Designing a minibinder for a GyrI-like protein

The target is a GyrI-like small molecule binding domain-containing protein from Cytophagaceae.

Target sequence: MQTKQAPPMTVLYYAADTTLKDLGQFWNVTAQGIYREANRLGIDITGPIYWVYYGVDSNPDTVFRLEVSLPVSEAIGQPEGFAFKDWEPFTCLTDLHLGPWENLHTTYSRLIPAVFEQGKQPTRIFREMYLNMDLKHPQNNVTEVQIGIA

Starting binder: GKTEPERAMDAMVEILKELKERGASREEVKEHFREFYSEMKDAQKEYPALDMDSIDLDEILRAMDFSEDVFDVLAMILFIISLMVGALALQ

The predicted pose of the binder on its target:
Amino acid sequence: MQTKQAPPMTVLYYAADTTLKDLGQFWNVTAQGIYREANRLGIDITGPIYWVYYGVDSNPDTVFRLEVSLPVSEAIGQPEGFAFKDWEPFTCLTDLHLGPWENLHTTYSRLIPAVFEQGKQPTRIFREMYLNMDLKHPQNNVTEVQIGIA
Amino acid sequence: GKTEPERAMDAMVEILKELKERGASREEVKEHFREFYSEMKDAQKEYPALDMDSIDLDEILRAMDFSEDVFDVLAMILFIISLMVGALALQ
Repeated sequence: MQTKQAPPMTVLYYAADTTLKDLGQFWNVTAQGIYREANRLGIDITGPIYWVYYGVDSNPDTVFRLEVSLPVSEAIGQPEGFAFKDWEPFTCLTDLHLGPWENLHTTYSRLIPAVFEQGKQPTRIFREMYLNMDLKHPQNNVTEVQIGIA
Repeated sequence: GKTEPERAMDAMVEILKELKERGASREEVKEHFREFYSEMKDAQKEYPALDMDSIDLDEILRAMDFSEDVFDVLAMILFIISLMVGALALQ
């Protein structure tokens, strides 16, 4: 695990207000919809897809914002059902999660306590960067978890 | 109908709201979390997706001691546990 500052990026993103129970609904936009939109717009994809969680909060019943976010070279055209934004640099405590996403809690369980034990202040923004996304062989998945810090 | 872990989660959320509203002490927050943790550890016997062994109680209590806002620690730990409770809903 390490502290790092992720660089600024332009992203094409799909936004939803959702709960943890409903997250499975966003795999279709992650695997297919956002890539179809990037292709329709004729823009270059510059990195792996992210899930970004905003407003991770004291109430798990509270609707939070999810942004399924695809790094792109530039914001061109008029996206439909998607939007562009520029990410600022992102300071985070990060680690790699190897294997199935059903075990992601084990990686959060290492990172979240470490944020507080290091005397850092969380921003309540989490990012998951999907470095290898193999739905047929989930044991081969590689996901970088990033816990935003002030 | 909600499962036992889902009901325990709902109860802990209500406790968190009450503790935060009245500005409860760090020690009181820790005691409530110990009770919740024990309850969830017992429930994991019937719910395999509830991997409470991955949550180290002593490590969480230390994180609560180091944090500037104990309610942030509790909220973020509840997020982790919610990931596991969400997996129960898929079964």

Every structure and outcome here reflects a computer model's prediction of the interface, and none comes from an experiment.

1. What happens when binder methionine 84, which rests on target His105, changes to isoleucine, and alanine 87, which has no steady contact, to glutamine? The variant is predicted to bind better and becomes the parent, the design on which further mutations are made. Ile84 stays against His105, while Gln87 hydrogen-bonds to the backbone of target Glu102. The longer polar side chain may extend the interface, though either mutation could be responsible.

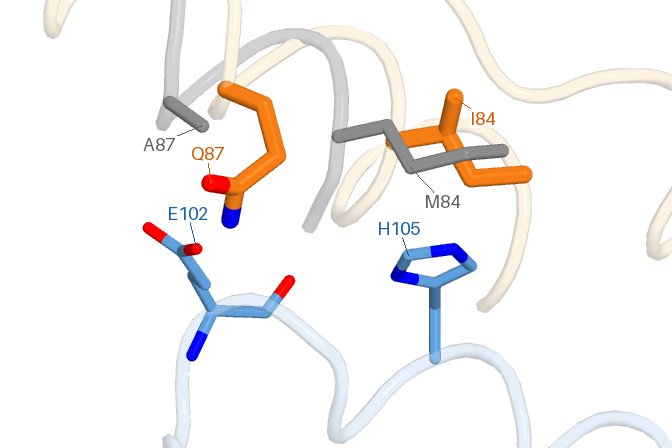
Methionine 84 to isoleucine and alanine 87 to glutamine beside target Glu102 and His105, with old side chains gray, new ones orange and target residues blue. These views use one predicted model apiece and draw its polar contacts as dashes; the text goes by what most predictions agree on, which may be fewer bonds.

2. Binder Asp72, in helix 4, touches target Phe116, hydrogen-bonds to Gln121 and forms a salt bridge with Arg124. How does aspartate 72 to proline fare? It is computed to be very unfavorable, and the parent stays. The model cannot place the binder reliably. Proline lacks both the charge and a backbone NH, so it probably sacrifices the polar contacts and strains the helix.

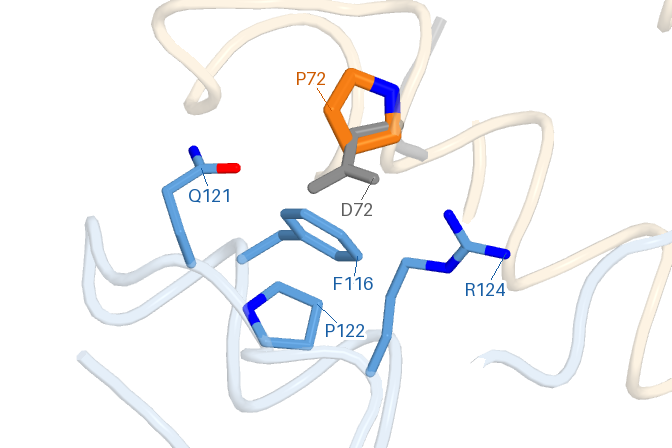
Aspartate 72 to proline, with target Phe116, Gln121, Pro122 and Arg124.

3. What about methionine 76 to valine, at a binder position that meets target Ile112, Phe116, Pro122, Arg124 and Phe126? This is predicted to be strongly deleterious and is dropped. No dependable bound arrangement emerges. Valine is hydrophobic too, but likely too short to fill this largely nonpolar patch.

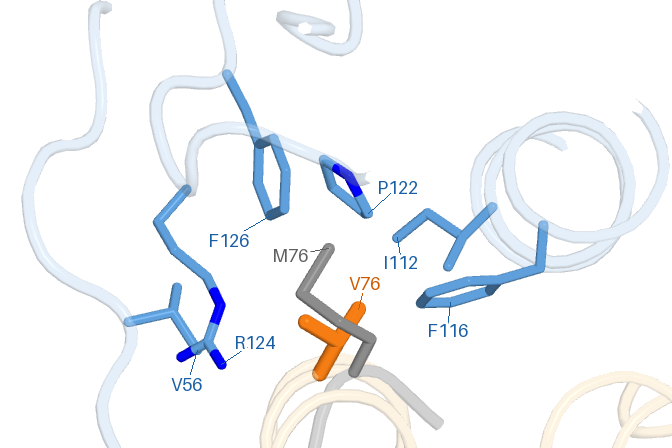
Methionine 76 to valine, near target Ile112, Phe116, Pro122 and Phe126.

4. In binder helix 1, Val13 lies against the target loop at Ser58 and Asn59. What is the effect of valine 13 to asparagine? The result is superior by the score and becomes the parent. Asn13 keeps those neighbors and hydrogen-bonds to both the backbone and side chain of Ser58. An amide seems to suit this polar loop, even though binder Gln87 loses its hydrogen bond.

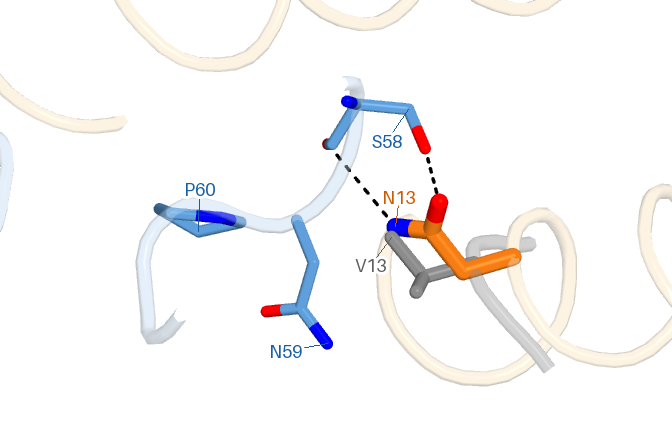
Valine 13 to asparagine, beside target Ser58, Asn59 and Pro60.

5. Binder Phe66 only grazes target Phe116, while Asp72 touches that ring and pairs with Arg124. How do phenylalanine 66 to alanine and aspartate 72 to glutamate do together? The pair is predicted to be beneficial, and both are kept. Glu72 preserves those contacts and also lies against Gln121. Ala66 meets target Glu117, which gains a salt bridge with binder Arg62. Removing a little-used ring may let helix 3 settle, or the longer acid may fit better.

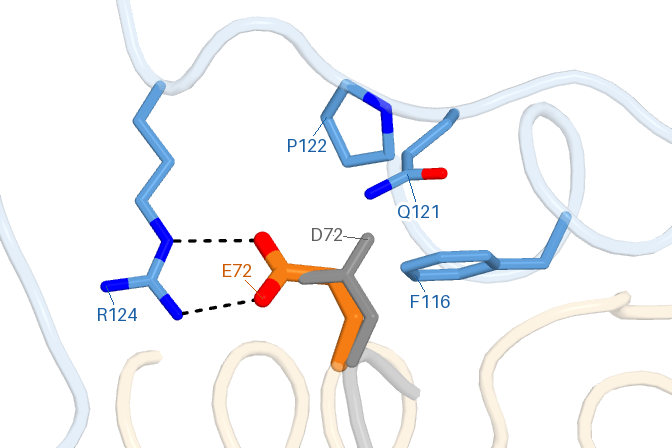
Aspartate 72 to glutamate, with target Phe116, Gln121 and Arg124.

6. Binder loop residue Asp51 rests on target His105 and hydrogen-bonds to it. What follows from aspartate 51 to asparagine? The variant is predicted to bind worse, so Asp51 remains. Asn51 hardly reaches His105, and new contacts from binder Ser54 to target Thr106 and Ser109 do not make up for it. With shape nearly unchanged, the carboxylate is probably the better partner for the histidine.

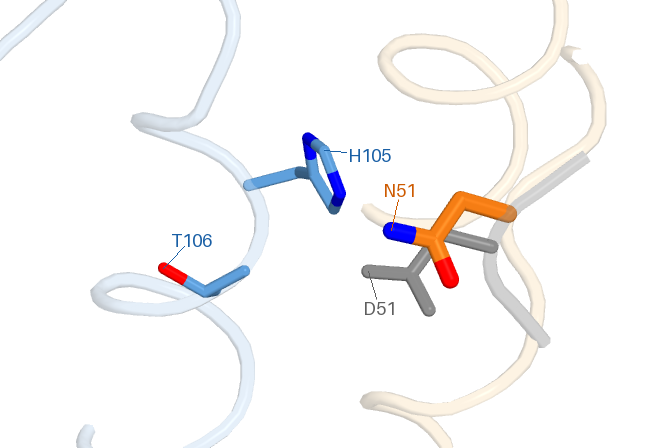
Aspartate 51 to asparagine, near target His105 and Thr106.

7. Binder Met76 now lies against target Phe116 and Arg124. How does methionine 76 to aspartate compare? It is far inferior by the score and is discarded. Asp76 forms a salt bridge with Arg124 and still touches Phe116, but binder Asn13, Ala66 and Ser82 lose packing. The ion pair likely cannot repay the cost of a short, charged group among nonpolar residues.

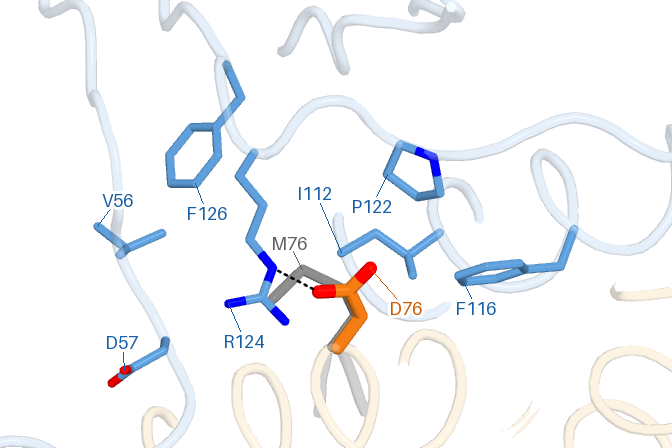
Methionine 76 to aspartate, with target Ile112, Phe116, Arg124 and Phe126.

8. Binder Ile55 skims target Ser109, Glu59 and Ile60 touch Pro113, and Ser82 touches Pro60; Glu59 also sits near the like-charged target Glu117. What comes of isoleucine 55 to leucine, glutamate 59 to lysine, isoleucine 60 to phenylalanine and serine 82 to leucine? The set is computed to be favorable and forms the new parent. Leu82 reaches target Leu20, Ser58 and Pro60, and Phe60 spans Ser109 and Pro113. Lys59 removes the charge clash, while Leu55 remains marginal. Fuller hydrophobic packing is a plausible cause, but no single mutation can be credited.

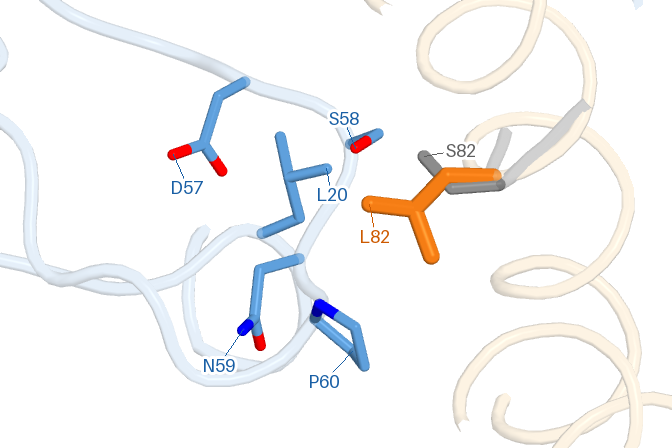
Serine 82 to leucine, beside target Leu20, Ser58 and Pro60.

9. Binder Asp51 bonds to target His105, Glu72 pairs with Arg124, Met76 covers the patch around Ile112 and Phe116, and Leu82 reaches Leu20. What if aspartate 51 goes to phenylalanine, glutamate 72 to tyrosine, methionine 76 to alanine and leucine 82 to valine? The combination is predicted to be very harmful, and the parent stands. Tyr72 hydrogen-bonds to the backbone of target Pro122, but the salt bridge is gone and Phe51 scarcely meets His105. Ala76 retains only Phe116, and Val82 falls short of Leu20. These losses probably add up.

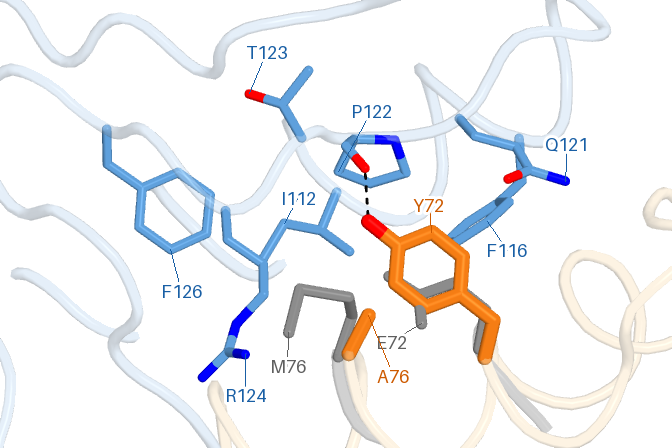
Glutamate 72 to tyrosine and methionine 76 to alanine, near target Ile112, Phe116, Pro122 and Arg124.

10. Along binder helix 4, Glu72 pairs with target Arg124, Ala75 brushes Ser58 and Arg124, Leu78 touches Ser58, and Ile84 touches His105. How do glutamate 72 to tyrosine, alanine 75 to leucine, leucine 78 to glutamine and isoleucine 84 to leucine fare? Predicted binding is much worse, and none is retained. The binder's placement is too uncertain to read contacts from. Losing the acid at 72 and crowding position 75 are possible causes.

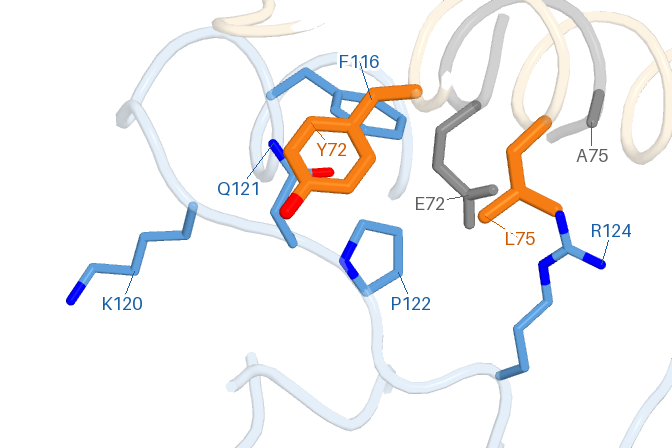
Glutamate 72 to tyrosine and alanine 75 to leucine, overlaid on the parent's pose near target Phe116, Gln121 and Arg124.

11. Binder Lys2 has no lasting contact with the target. What does lysine 2 to histidine do? It is predicted to be neutral, so the parent is unchanged. His2 finds no steady partner either, which likely explains the indifference.

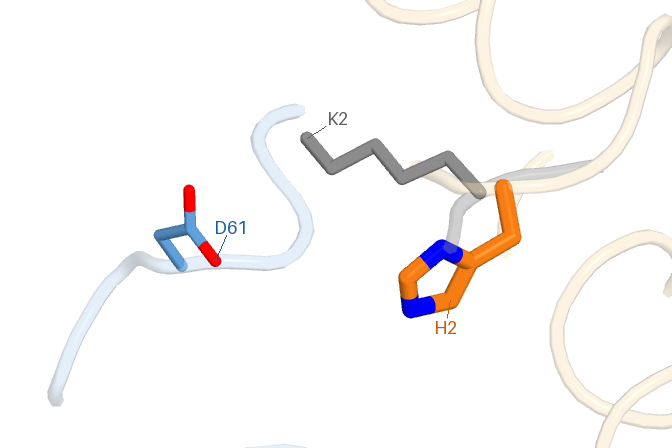
Lysine 2 to histidine, with target Asp61.

12. Binder Asp10 grazes target Pro60, Val73 touches Phe116, Ala75 lies just by Ser58 and Arg124, and Ile84 meets His105. What results from aspartate 10 to leucine, valine 73 to tryptophan, alanine 75 to glutamine and isoleucine 84 to glutamine? The set is computed to be highly unfavorable and is left behind. Leu10, Trp73 and Gln84 meet the same partners, and Gln75 touches target Asp57 and hydrogen-bonds to Arg124. However, binder Asp51 and Ser54 both lose their hydrogen bonds to His105. The added bulk may shift the binder away from that histidine.

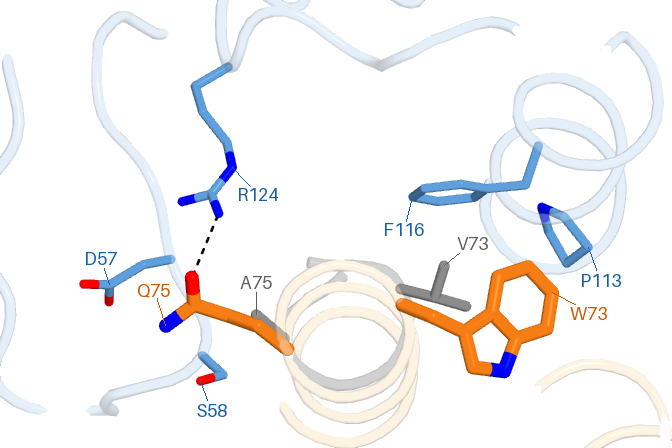
Alanine 75 to glutamine and valine 73 to tryptophan, near target Asp57, Phe116 and Arg124.

13. Binder Asn13 bonds to target Ser58, Phe60 covers Ser109 and Pro113, Glu72 pairs with Arg124, and Ile84 rests on His105. How do asparagine 13 to arginine, phenylalanine 60 to leucine, glutamate 72 to leucine and isoleucine 84 to leucine compare? They are inferior by the score and are not carried forward. Arg13 lies on the loop without hydrogen bonds, Leu60 hardly reaches Pro113, and Leu72 trades the salt bridge for packing on Pro122. Leu84 still meets His105, but binder Asp51 lets go of it. The lost polar contacts may account for much of the decline.

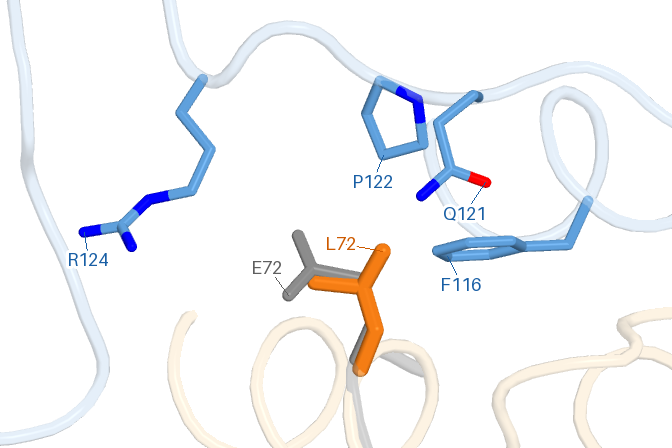
Glutamate 72 to leucine, with target Phe116, Pro122 and Arg124.

14. Binder Ala63 sits against target Pro113, and Phe79 nestles among Val56, Asp57, Tyr108, Ile112 and Phe126. What about alanine 63 to tryptophan with phenylalanine 79 to valine? The variant is predicted to bind far worse and is set aside. Val79 reaches only Asp57 and Ser58. Trp63 touches Ile112, Pro113 and Phe116, but binder Lys59, Phe60 and Arg62 lose contacts. One mutation probably empties a hydrophobic pocket while the other displaces helix 3.

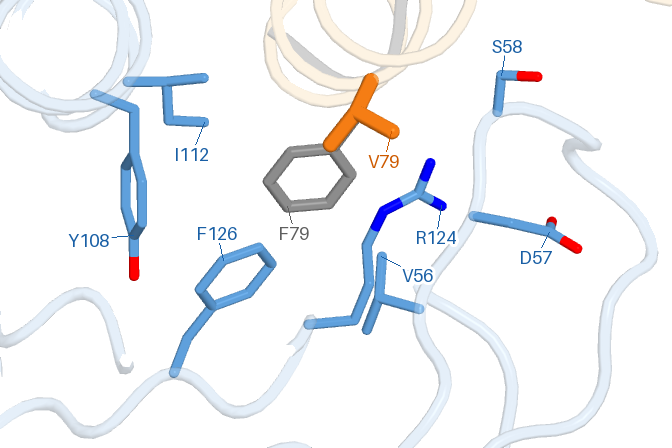
Phenylalanine 79 to valine, among target Val56, Tyr108, Ile112 and Phe126.

15. Binder Lys59 touches target Pro113, and Gln87 touches Glu102. What happens with lysine 59 to glutamate and glutamine 87 to leucine? Together they are predicted to be harmless but no improvement, so the parent stays. Both keep their packing, although Glu59 sits near the like charge of target Glu117 and binder Arg62 loses its salt bridge. These positions seem tolerant, unless the effects cancel.

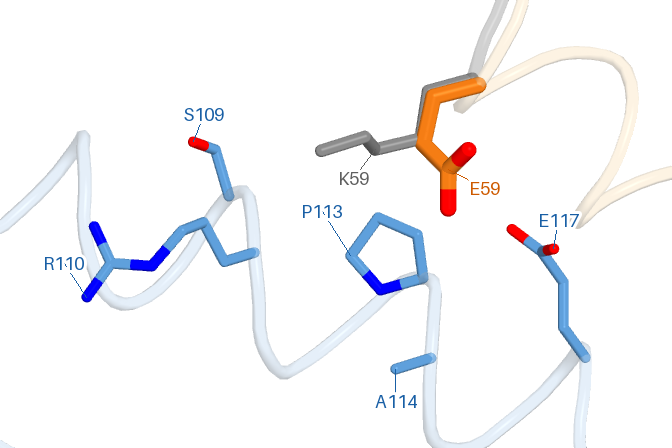
Lysine 59 to glutamate, near target Pro113 and Glu117.

16. With binder Ala63 against target Pro113 and Gln87 against Glu102, how do alanine 63 to glutamine and glutamine 87 to arginine fare? They are predicted to be strongly deleterious and are not kept. Arg87 hydrogen-bonds to target His105 and the Glu102 backbone, but Gln63 meets Phe116 instead of Pro113, and binder Phe60, Arg62 and Ala66 lose contacts. As with tryptophan, a larger residue at 63 may push helix 3 away, though neither is tested alone.

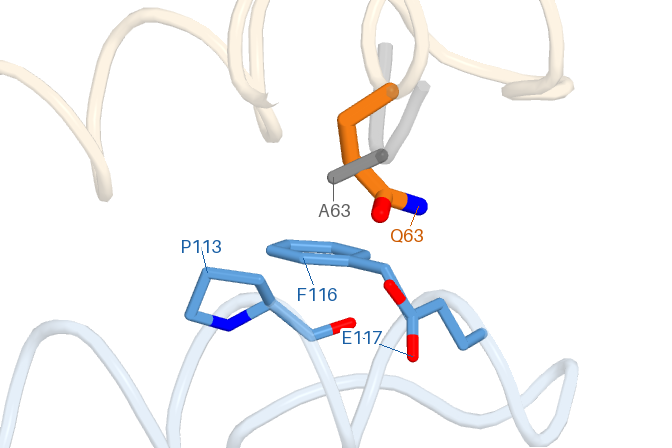
Alanine 63 to glutamine, with target Pro113, Phe116 and Glu117.

The best design overall comes from step 8 and carries the mutations of steps 1, 4, 5 and 8. It is far superior to the start by the score, and its interface is predicted with confidence.

Final binder: GKTEPERAMDAMNEILKELKERGASREEVKEHFREFYSEMKDAQKEYPALDMDSLDLDKFLRAMDASEDVFEVLAMILFIILLIVGQLALQ

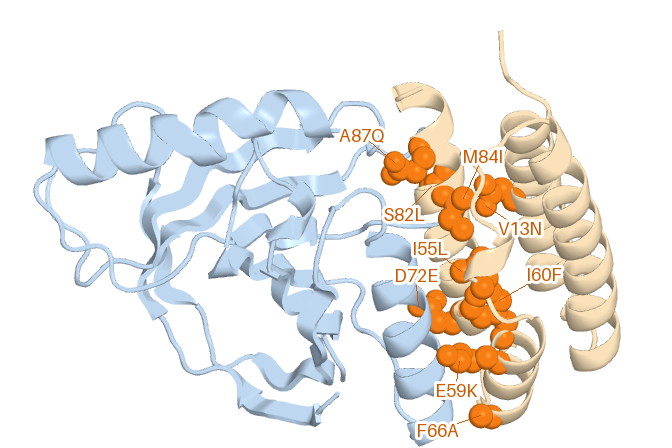
The whole final complex, with the target pale blue, the binder pale orange and side chains that differ from the start as orange spheres.

For this target, the predictions favor a hydrophobic face on binder helix 4. Position 76 suits a long nonpolar side chain such as methionine against target Ile112 and Phe116, and position 79 appears to need an aromatic ring near Tyr108 and Phe126. Binder Ile80, Leu82, Leu83 and Ile84 extend that face toward target Leu20, Pro60 and His105, while Phe60 in helix 3 covers Pro113.

Around this core, the predictions favor specific polar partners: asparagine at binder position 13 for target Ser58, aspartate at 51 for His105, and an acid at 72 for Arg124. Binder positions 2, 59 and 87 look more forgiving. The predictions disfavor a short or charged residue at 76, proline at 72 and loss of the carboxylate at 51. Less certainly, since the evidence comes from combined mutations, they also disfavor shrinking Phe79 or enlarging the alanines at 63 and 75.